# Reading an antibody interface with a Deinococcus DUF309 protein

Target, a DUF309 domain-containing protein from Deinococcus: MQERLKKGILLFNARQYWEAHEAWEELWMQATGDDRKALSVLILFAAAMHKRWVHGSLTHRNFHKAQRHLNEIPCLFEGINLCSLKETVWQALSDPEVTPEIPLD

Starting antibody Fv: VH: EVQLQQSGAELVKPGASVKLSCTASGFTFTRYLMHWVKQRPEQGLEWIGRISAFSQETKYDPKFQGKATITADTSSNAAYLQLSSLTSEDTAVYFCARADYDPSYWGQGTLVTVSS VL: DIVLTQSPASLAVSLGQRATISCRASESVSKGGIDYLHWYQQKPGQPPKLLIYRASNLASGIPTRFSGSGSRTDFTLTINPVEADDVATYYCQQLATSPKAFGGGTKLEIK

The predicted pose of the binder on its target:
Amino acid sequence: MQERLKKGILLFNARQYWEAHEAWEELWMQATGDDRKALSVLILFAAAMHKRWVHGSLTHRNFHKAQRHLNEIPCLFEGINLCSLKETVWQALSDPEVTPEIPLD
Amino acid sequence: EVQLQQSGAELVKPGASVKLSCTASGFTFTRYLMHWVKQRPEQGLEWIGRISAFSQETKYDPKFQGKATITADTSSNAAYLQLSSLTSEDTAVYFCARADYDPSYWGQGTLVTVSS
Amino acid sequence: DIVLTQSPASLAVSLGQRATISCRASESVSKGGIDYLHWYQQKPGQPPKLLIYRASNLASGIPTRFSGSGSRTDFTLTINPVEADDVATYYCQQLATSPKAFGGGTKLEIK
Repeated sequence: MQERLKKGILLFNARQYWEAHEAWEELWMQATGDDRKALSVLILFAAAMHKRWVHGSLTHRNFHKAQRHLNEIPCLFEGINLCSLKETVWQALSDPEVTPEIPLD
Repeated sequence: EVQLQQSGAELVKPGASVKLSCTASGFTFTRYLMHWVKQRPEQGLEWIGRISAFSQETKYDPKFQGKATITADTSSNAAYLQLSSLTSEDTAVYFCARADYDPSYWGQGTLVTVSS
Repeated sequence: DIVLTQSPASLAVSLGQRATISCRASESVSKGGIDYLHWYQQKPGQPPKLLIYRASNLASGIPTRFSGSGSRTDFTLTINPVEADDVATYYCQQLATSPKAFGGGTKLEIK
């Protein structure tokens, strides 16, 4: 697993959504094709969680954009099940007791 | 069309158990949290708990720990409420609900009557 | 556990007048700047119907004469003008933390 990808996962699981977004953006800038779309999904999920918790935003715009990207690519990216993450992020946007986690290993 | 279809009324004896069902249609069952709510005759609403059909994670009101068990089955798109060691205090209408979003959807309720 | 106290327990209002129902939480129901407080209407023999979600958002298909206000611990449901169809019991519910408790309810009657 790429080091910046893992760094973003650790930050995301620690609820540091802005920092996770930035870590994955560094990797995204060099990515192409399906890899770029998969990183966009992760970035947009982090952005949705950040806007929810820092700005109180419930427009869900970033979530729906991530879903559109995810519809064009496989669920599995570098051992991450993006489709499973989508479901937990969606529930987390409605119930503040739900916290999404990306499993490591 | 979104529907939450609940199982029929139950007449049961004290000390028995009962399992109520709530079958979802018209939406992706794994995407939402399903709640169970109790209402005794002429009384208010009591939140029992909720489940994620996706993760199987549950949360309960402590008053219902040991009394109520909430499960979900993604193959049948159904949530279940099992009530154990029934007493007269368990006589109530039980609702299932998808309550975290607009629109909210509620089942019509299942009456459980506990009588000797 | 967050306790929701509704007042009054019952309310009689003339047609065309304003009804005001209070819900007070023992702790803040605000999480990340969002108030997780819903209002429901329930008529006998029916399930609850969502009126207002997250304190102030009007639910789909609900008339604009229903409104919600307040934040953190103090919330108000307003019905203006009251119509005959509004005879019901009204409940608040908090969804910030488990147990996701309801208030005790307020019965609305027409004078």

The site combines helical residues, including Arg52, Glu87, Trp90 and Gln91, with loop residues such as Leu58, Asp95, Pro96 and Glu97. Antibody residues are marked HC (heavy chain) or LC (light chain), and unmarked residues belong to the target. Numbering is sequential along each chain.

All structures here are computed, and every binding outcome is judged from those modelled interfaces rather than measured. Each design is compared with the working design, the best so far.

## Lysine in place of HC Tyr32, glutamine in place of HC Ser52

HC Tyr32 grazes Trp90 and Gln91, while HC Ser52 hydrogen-bonds to Gln91. How do a positive charge and a longer polar side chain fare?

Prediction: The design ranks far lower. HC Lys32 only brushes Gln91, and HC Gln52 touches it without the hydrogen bond. HC Phe54 also leaves Thr88. Glutamine may be too long for serine's role, though either substitution could be responsible.

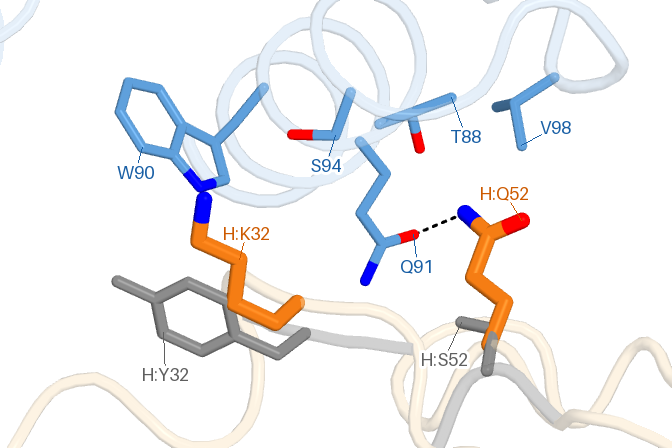
HC Gln52 and HC Lys32 near Trp90 and Gln91, with old side chains gray, new ones orange and target residues blue. Throughout, dashed lines are the polar contacts of just the one model drawn; the text goes by what most predictions agree on, which may be fewer bonds.

## Serine in place of LC Asn57

LC Asn57, in CDR-L2, has no steady contact with the target. Does a smaller polar residue matter here?

Prediction: Predicted affinity decreases. Serine makes no steady contact either, so the contacts leave the loss unexplained.

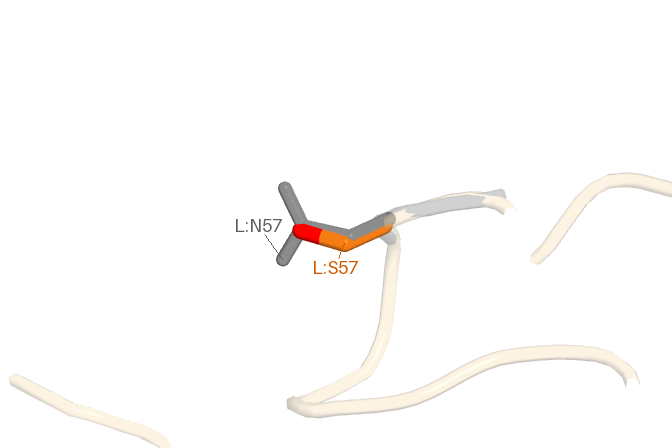
Serine in place of LC Asn57, with no target residue close enough to draw.

## Isoleucine in place of HC Met34

HC Met34, in CDR-H1, also lacks a steady target contact. What does a branched hydrophobic side chain do?

Prediction: Predicted binding is essentially unchanged. Isoleucine stays off the target, and a new contact between HC Tyr101 and His60 brings no evident benefit. The working design keeps methionine.

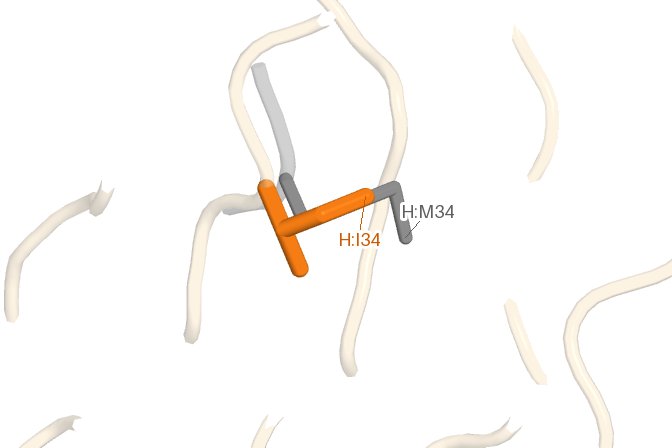
Isoleucine in place of HC Met34, with no target residue within drawing range.

## Glutamine in place of HC Tyr32, tyrosine in place of LC Gly32

HC Tyr32 lies lightly against Trp90 and Gln91. LC Gly32, in CDR-L1, hydrogen-bonds to Arg52 through its backbone. What happens when one position loses a ring and the other gains one?

Prediction: This design ranks lower. HC Gln32 skims Gln91, and LC Tyr32 lies against Arg52, Trp53 and Pro96. However, backbone hydrogen bonds to Arg52 vanish from LC positions 31 and 32, as do those to Gln91 from HC positions 30 and 31. The added contact apparently cannot compensate.

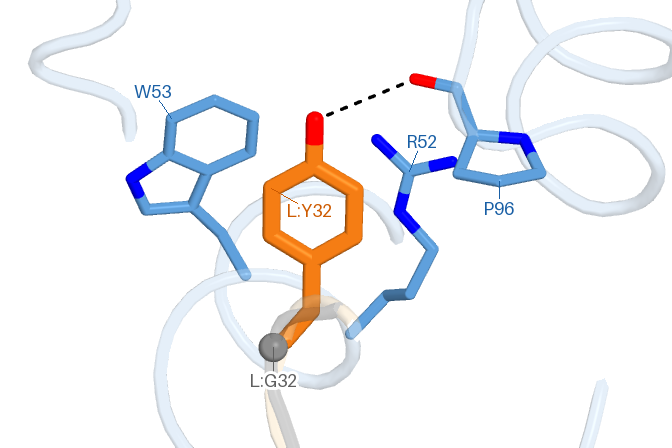
Tyrosine in place of LC Gly32, beside Arg52, Trp53 and Pro96.

## Leucine in place of HC Ser52, arginine in place of LC Ala96

HC Ser52 hydrogen-bonds to Gln91, and LC Ala96, in CDR-L3, just reaches Pro96 and Glu97. How does the interface respond to a hydrophobic group near Gln91 and a positive charge near Glu97?

Prediction: Predicted binding is greatly reduced, and the antibody cannot be placed reliably on the target. Leucine's side chain cannot hydrogen-bond and arginine needs much more room than alanine, but their effects cannot be separated.

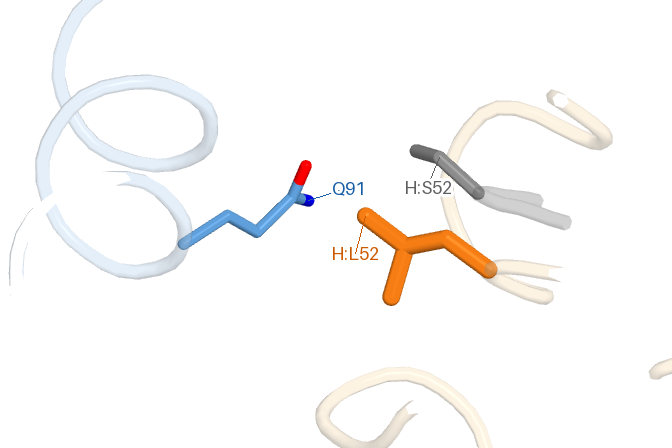
Leucine in place of HC Ser52, beside Gln91.

## Asparagine in place of HC Ser52, arginine in place of LC Gly32

The original residues hydrogen-bond to Gln91 and Arg52, respectively. Can larger polar residues take over?

Prediction: Predicted affinity falls steeply, and the binding arrangement is too uncertain to read. Both positions may need small residues, or the new arginine may repel Arg52. The starting antibody remains the working design.

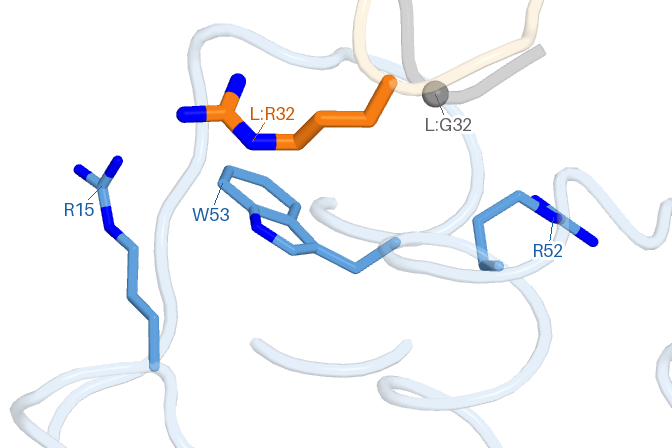
Arginine in place of LC Gly32, near Arg15, Arg52 and Trp53.

## Methionine in place of HC Arg31, lysine in place of LC Thr97

HC Arg31 forms a salt bridge with Glu87, rests on Trp90 and hydrogen-bonds to Gln91 through its backbone, but sits near the like charge of Lys86. LC Thr97 grazes Glu97. What comes of removing one positive charge and adding another?

Prediction: The design ranks higher, and both substitutions enter the working design. HC Met31 gives up the salt bridge and backbone bond but lies against Phe63, Glu87 and Trp90. HC Thr30 gains a hydrogen bond to Glu87, while LC Lys97 only grazes Glu97. Methionine plausibly suits the aromatic patch and removes repulsion from Lys86, although lysine may contribute too.

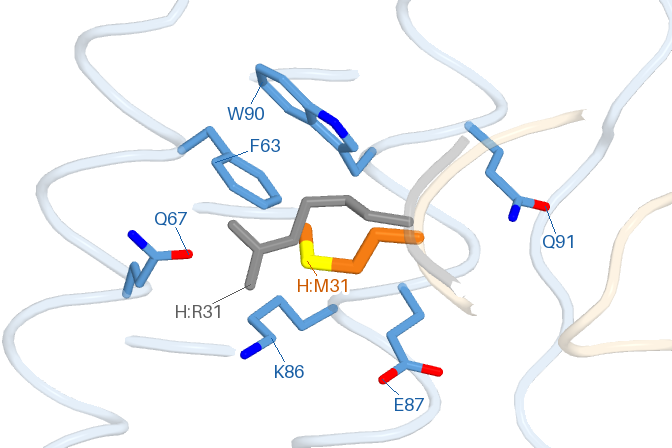
Methionine in place of HC Arg31, among Phe63, Lys86, Glu87, Trp90 and Gln91.

## Isoleucine in place of HC Met31, phenylalanine in place of HC Tyr32

HC Met31 touches Phe63, Glu87 and Trp90, and HC Tyr32 now rests on Trp90. Are these similar side chains interchangeable?

Prediction: Predicted affinity decreases sharply. HC Phe32 still meets Trp90. HC Ile31 keeps Trp90 and restores the backbone bond to Gln91, but loses Phe63 and Glu87. Its shorter, branched shape may lack the necessary reach.

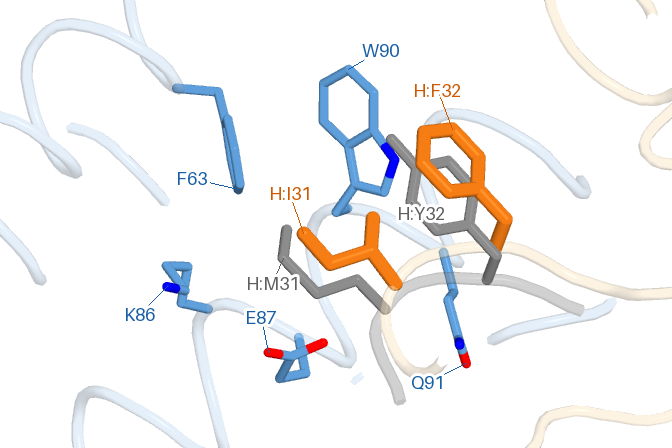
HC Ile31 and HC Phe32, replacing methionine and tyrosine, near Phe63, Glu87 and Trp90.

## Phenylalanine in place of HC Met31

HC Met31 spans Phe63, Glu87 and Trp90. How does an aromatic ring fare among these neighbours?

Prediction: It ranks far lower. HC Phe31 touches Lys86, Glu87 and Trp90 and makes the backbone bond to Gln91, but misses Phe63, as isoleucine does. A slender, flexible chain seems to matter more than hydrophobicity alone.

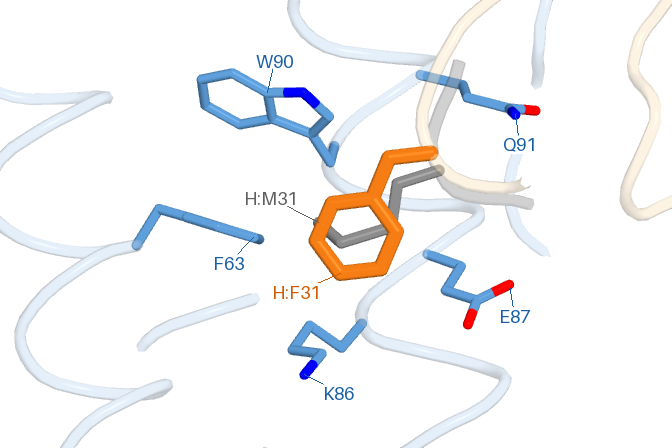
Phenylalanine in place of HC Met31, near Phe63, Lys86, Glu87 and Trp90.

## Leucine in place of HC Phe54

HC Phe54, in CDR-H2, lies along a target helix against Ser84, Glu87 and Thr88. What does a smaller hydrophobic residue change?

Prediction: Predicted binding is improved, and leucine is carried forward. It retains Glu87 and Thr88 but loses Ser84. Leucine may fit this polar surface more easily than a ring, though the contacts alone do not explain the gain.

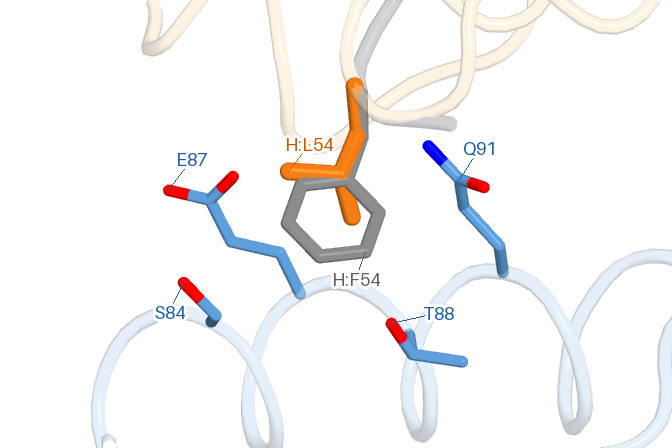
Leucine in place of HC Phe54, alongside Ser84, Glu87 and Thr88.

## Threonine in place of HC Tyr32, tyrosine in place of LC Ile34

HC Tyr32 rests on Trp90, and LC Ile34 nestles against Arg52, Gly56 and Leu58. How does the interface take this redistribution of bulk?

Prediction: Predicted affinity drops greatly. HC Thr32 trades Trp90 for a backbone hydrogen bond to Gln91. LC Tyr34 shifts to Val54 and His55, hydrogen-bonding to the latter's backbone, and LC Lys31 loses Arg52 and Trp53. A displaced CDR-L1, the missing heavy-chain ring or both could explain the drop.

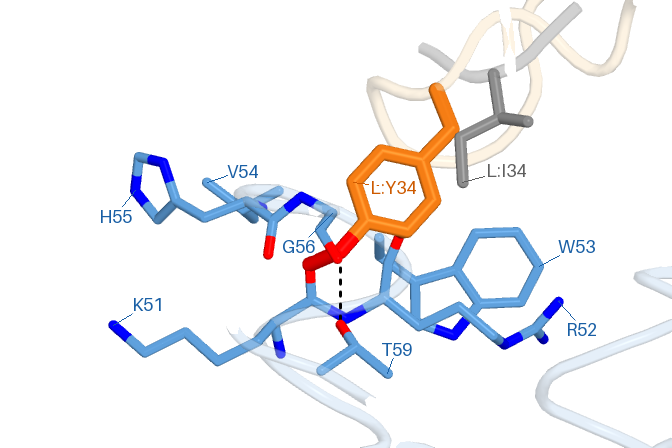
Tyrosine in place of LC Ile34, near Arg52, Val54, His55 and Gly56.

## Glycine in place of HC Gln56, serine in place of HC Tyr101

HC Gln56 has no steady target contact. HC Tyr101, in CDR-H3, initially meets Trp90 and Ser94, but in the working design it touches His60 and hydrogen-bonds to the Leu58 backbone. What follows when both side chains shrink?

Prediction: Predicted affinity increases, and the working design adopts both substitutions. Neither new residue makes a steady target contact, so the gain has no direct explanation. Tyrosine's shifting partners hint at an awkward fit, but glycine could instead be helping CDR-H2 turn.

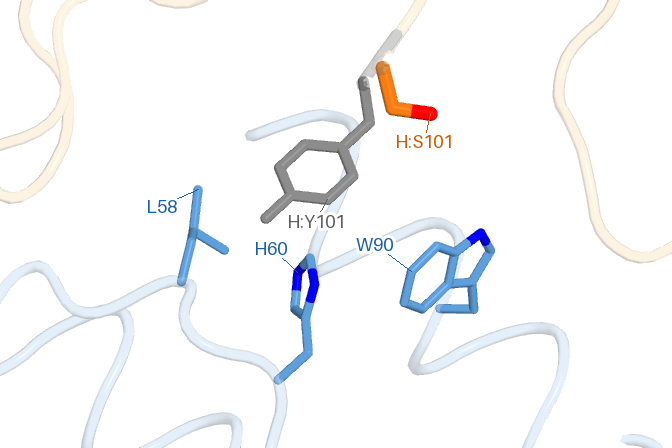
Serine in place of HC Tyr101, near Leu58, His60 and Trp90.

## Phenylalanine in place of HC Tyr32

HC Tyr32 still leans on Trp90. What happens when only its hydroxyl is removed?

Prediction: The ranking is about the same, and tyrosine stays. Phenylalanine preserves the Trp90 contact, suggesting that the hydroxyl is dispensable. This also points to HC Ile31 as the likely cause of the earlier paired loss, although the working design has since changed.

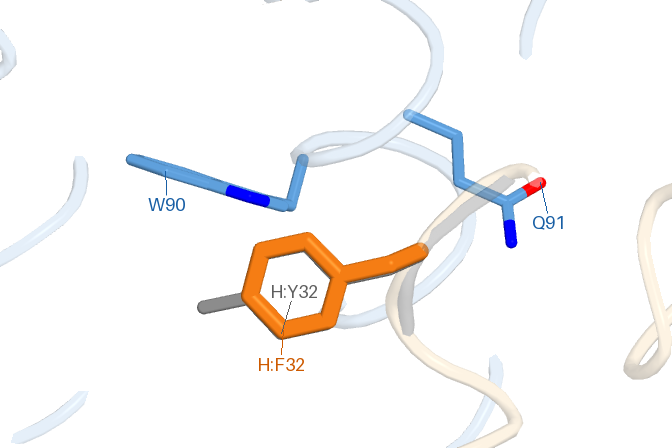
Phenylalanine in place of HC Tyr32, beside Trp90 and Gln91.

## Arginine in place of LC Tyr36

LC Tyr36 hydrogen-bonds to Arg52 and lies against both Arg52 and Pro96. Can arginine fill this role?

Prediction: Predicted binding is severely reduced. LC Arg36 keeps only Pro96. LC Lys31 and LC Gly32 lose their backbone bonds to Arg52, and LC Lys31 leaves Trp53. Replacing Arg52's hydrogen-bond partner with a like charge probably unsettles the whole cluster.

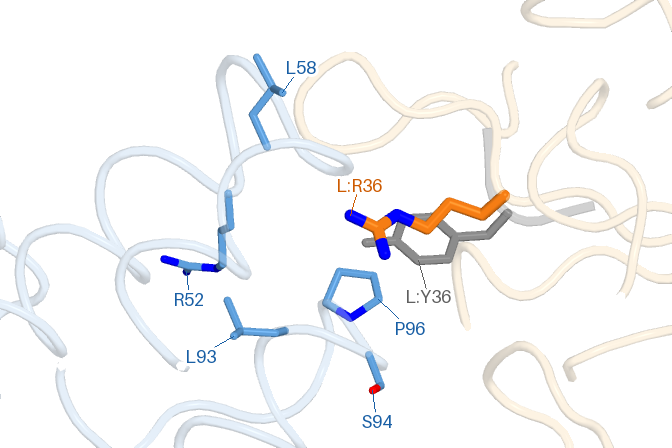
Arginine in place of LC Tyr36, near Arg52, Leu58 and Pro96.

## Lysine in place of HC Arg50, arginine in place of LC Lys97

HC Arg50 forms a salt bridge with Asp95, and LC Lys97 skims Glu97. Does the kind of positive side chain matter?

Prediction: Predicted affinity is much the same, so neither substitution is kept. HC Lys50 pairs with Asp95 and Glu97, HC Lys59 gains a salt bridge to Glu97, and LC Arg97 remains peripheral. This acidic loop seems to accept either residue, with no evident reward for extra salt bridges.

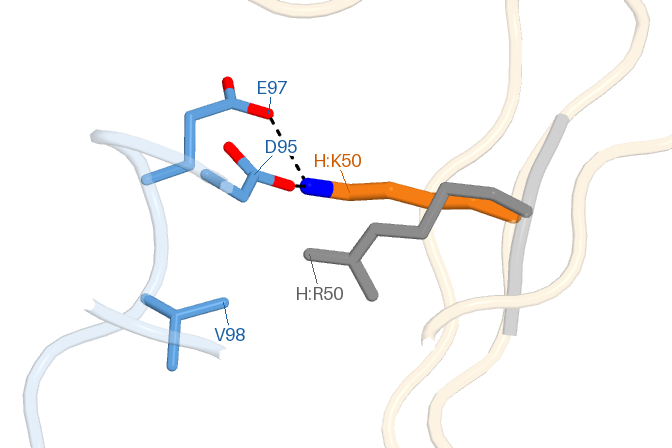
Lysine in place of HC Arg50, near Asp95, Glu97 and Val98.

## Phenylalanine in place of LC Lys31, asparagine in place of LC Ser98

LC Lys31 lies against Trp53 and Pro96, its backbone hydrogen-bonding to Arg52. LC Ser98 hydrogen-bonds to Glu97 through backbone and side chain. How do a ring and an amide compare?

Prediction: This design ranks far lower. LC Asn98 preserves the Glu97 bonds, and LC Phe31 retains Trp53 and Pro96. Yet the backbone bonds from LC positions 31 and 32 to Arg52 disappear, and LC Ile34 leaves Gly56. A disturbed CDR-L1 is the likely cause, though neither substitution is tested alone.

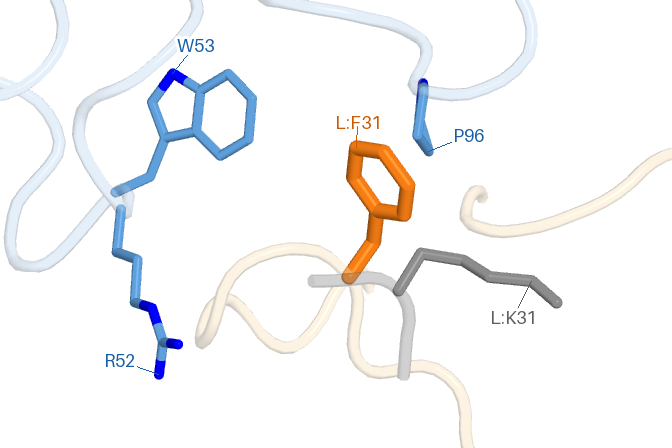
Phenylalanine in place of LC Lys31, beside Arg52, Trp53 and Pro96.

## The resulting design and what the target favors

The best design overall carries HC Met31, HC Leu54, HC Gly56, HC Ser101 and LC Lys97. It ranks far higher than the start, and its interface is predicted with confidence.

Final Fv: VH: EVQLQQSGAELVKPGASVKLSCTASGFTFTMYLMHWVKQRPEQGLEWIGRISALSGETKYDPKFQGKATITADTSSNAAYLQLSSLTSEDTAVYFCARADSDPSYWGQGTLVTVSS VL: DIVLTQSPASLAVSLGQRATISCRASESVSKGGIDYLHWYQQKPGQPPKLLIYRASNLASGIPTRFSGSGSRTDFTLTINPVEADDVATYYCQQLAKSPKAFGGGTKLEIK

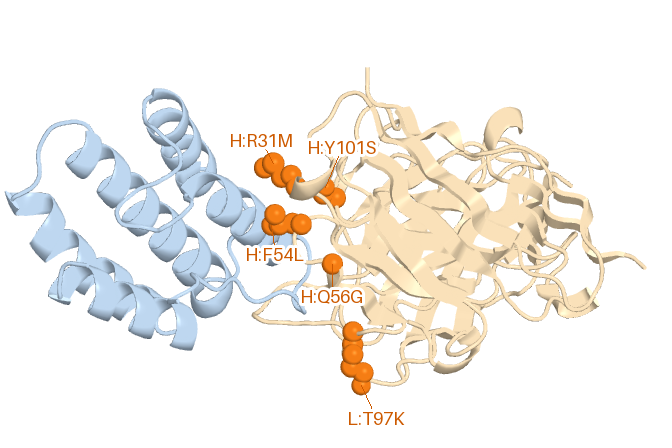
The final complex, with the target pale blue, the binder pale orange and side chains differing from the start as orange spheres.

On the heavy chain, the predictions favor flexible methionine at HC 31, reaching Phe63 and Trp90, over isoleucine or phenylalanine. They favor an aromatic ring at HC 32 against Trp90, a small serine at HC 52 bonding to Gln91, and leucine at HC 54 against Glu87 and Thr88. The cases for the ring and the serine rest on paired substitutions, as does the benefit of small residues at HC 56 and HC 101.

The acidic Asp95 and Glu97 suit positive side chains at HC 50 and LC 100, with LC Ser98 supplying hydrogen bonds. Around Arg52, the predictions favor keeping LC Lys31, LC Gly32, LC Ile34 and LC Tyr36, and even the non-contacting LC Asn57 outperforms serine. They argue against adding bulk in CDR-L1 or positive charge beside Arg52: every design seen to lose that loop's backbone hydrogen bonds to Arg52 ranks lower, whatever new contacts it makes.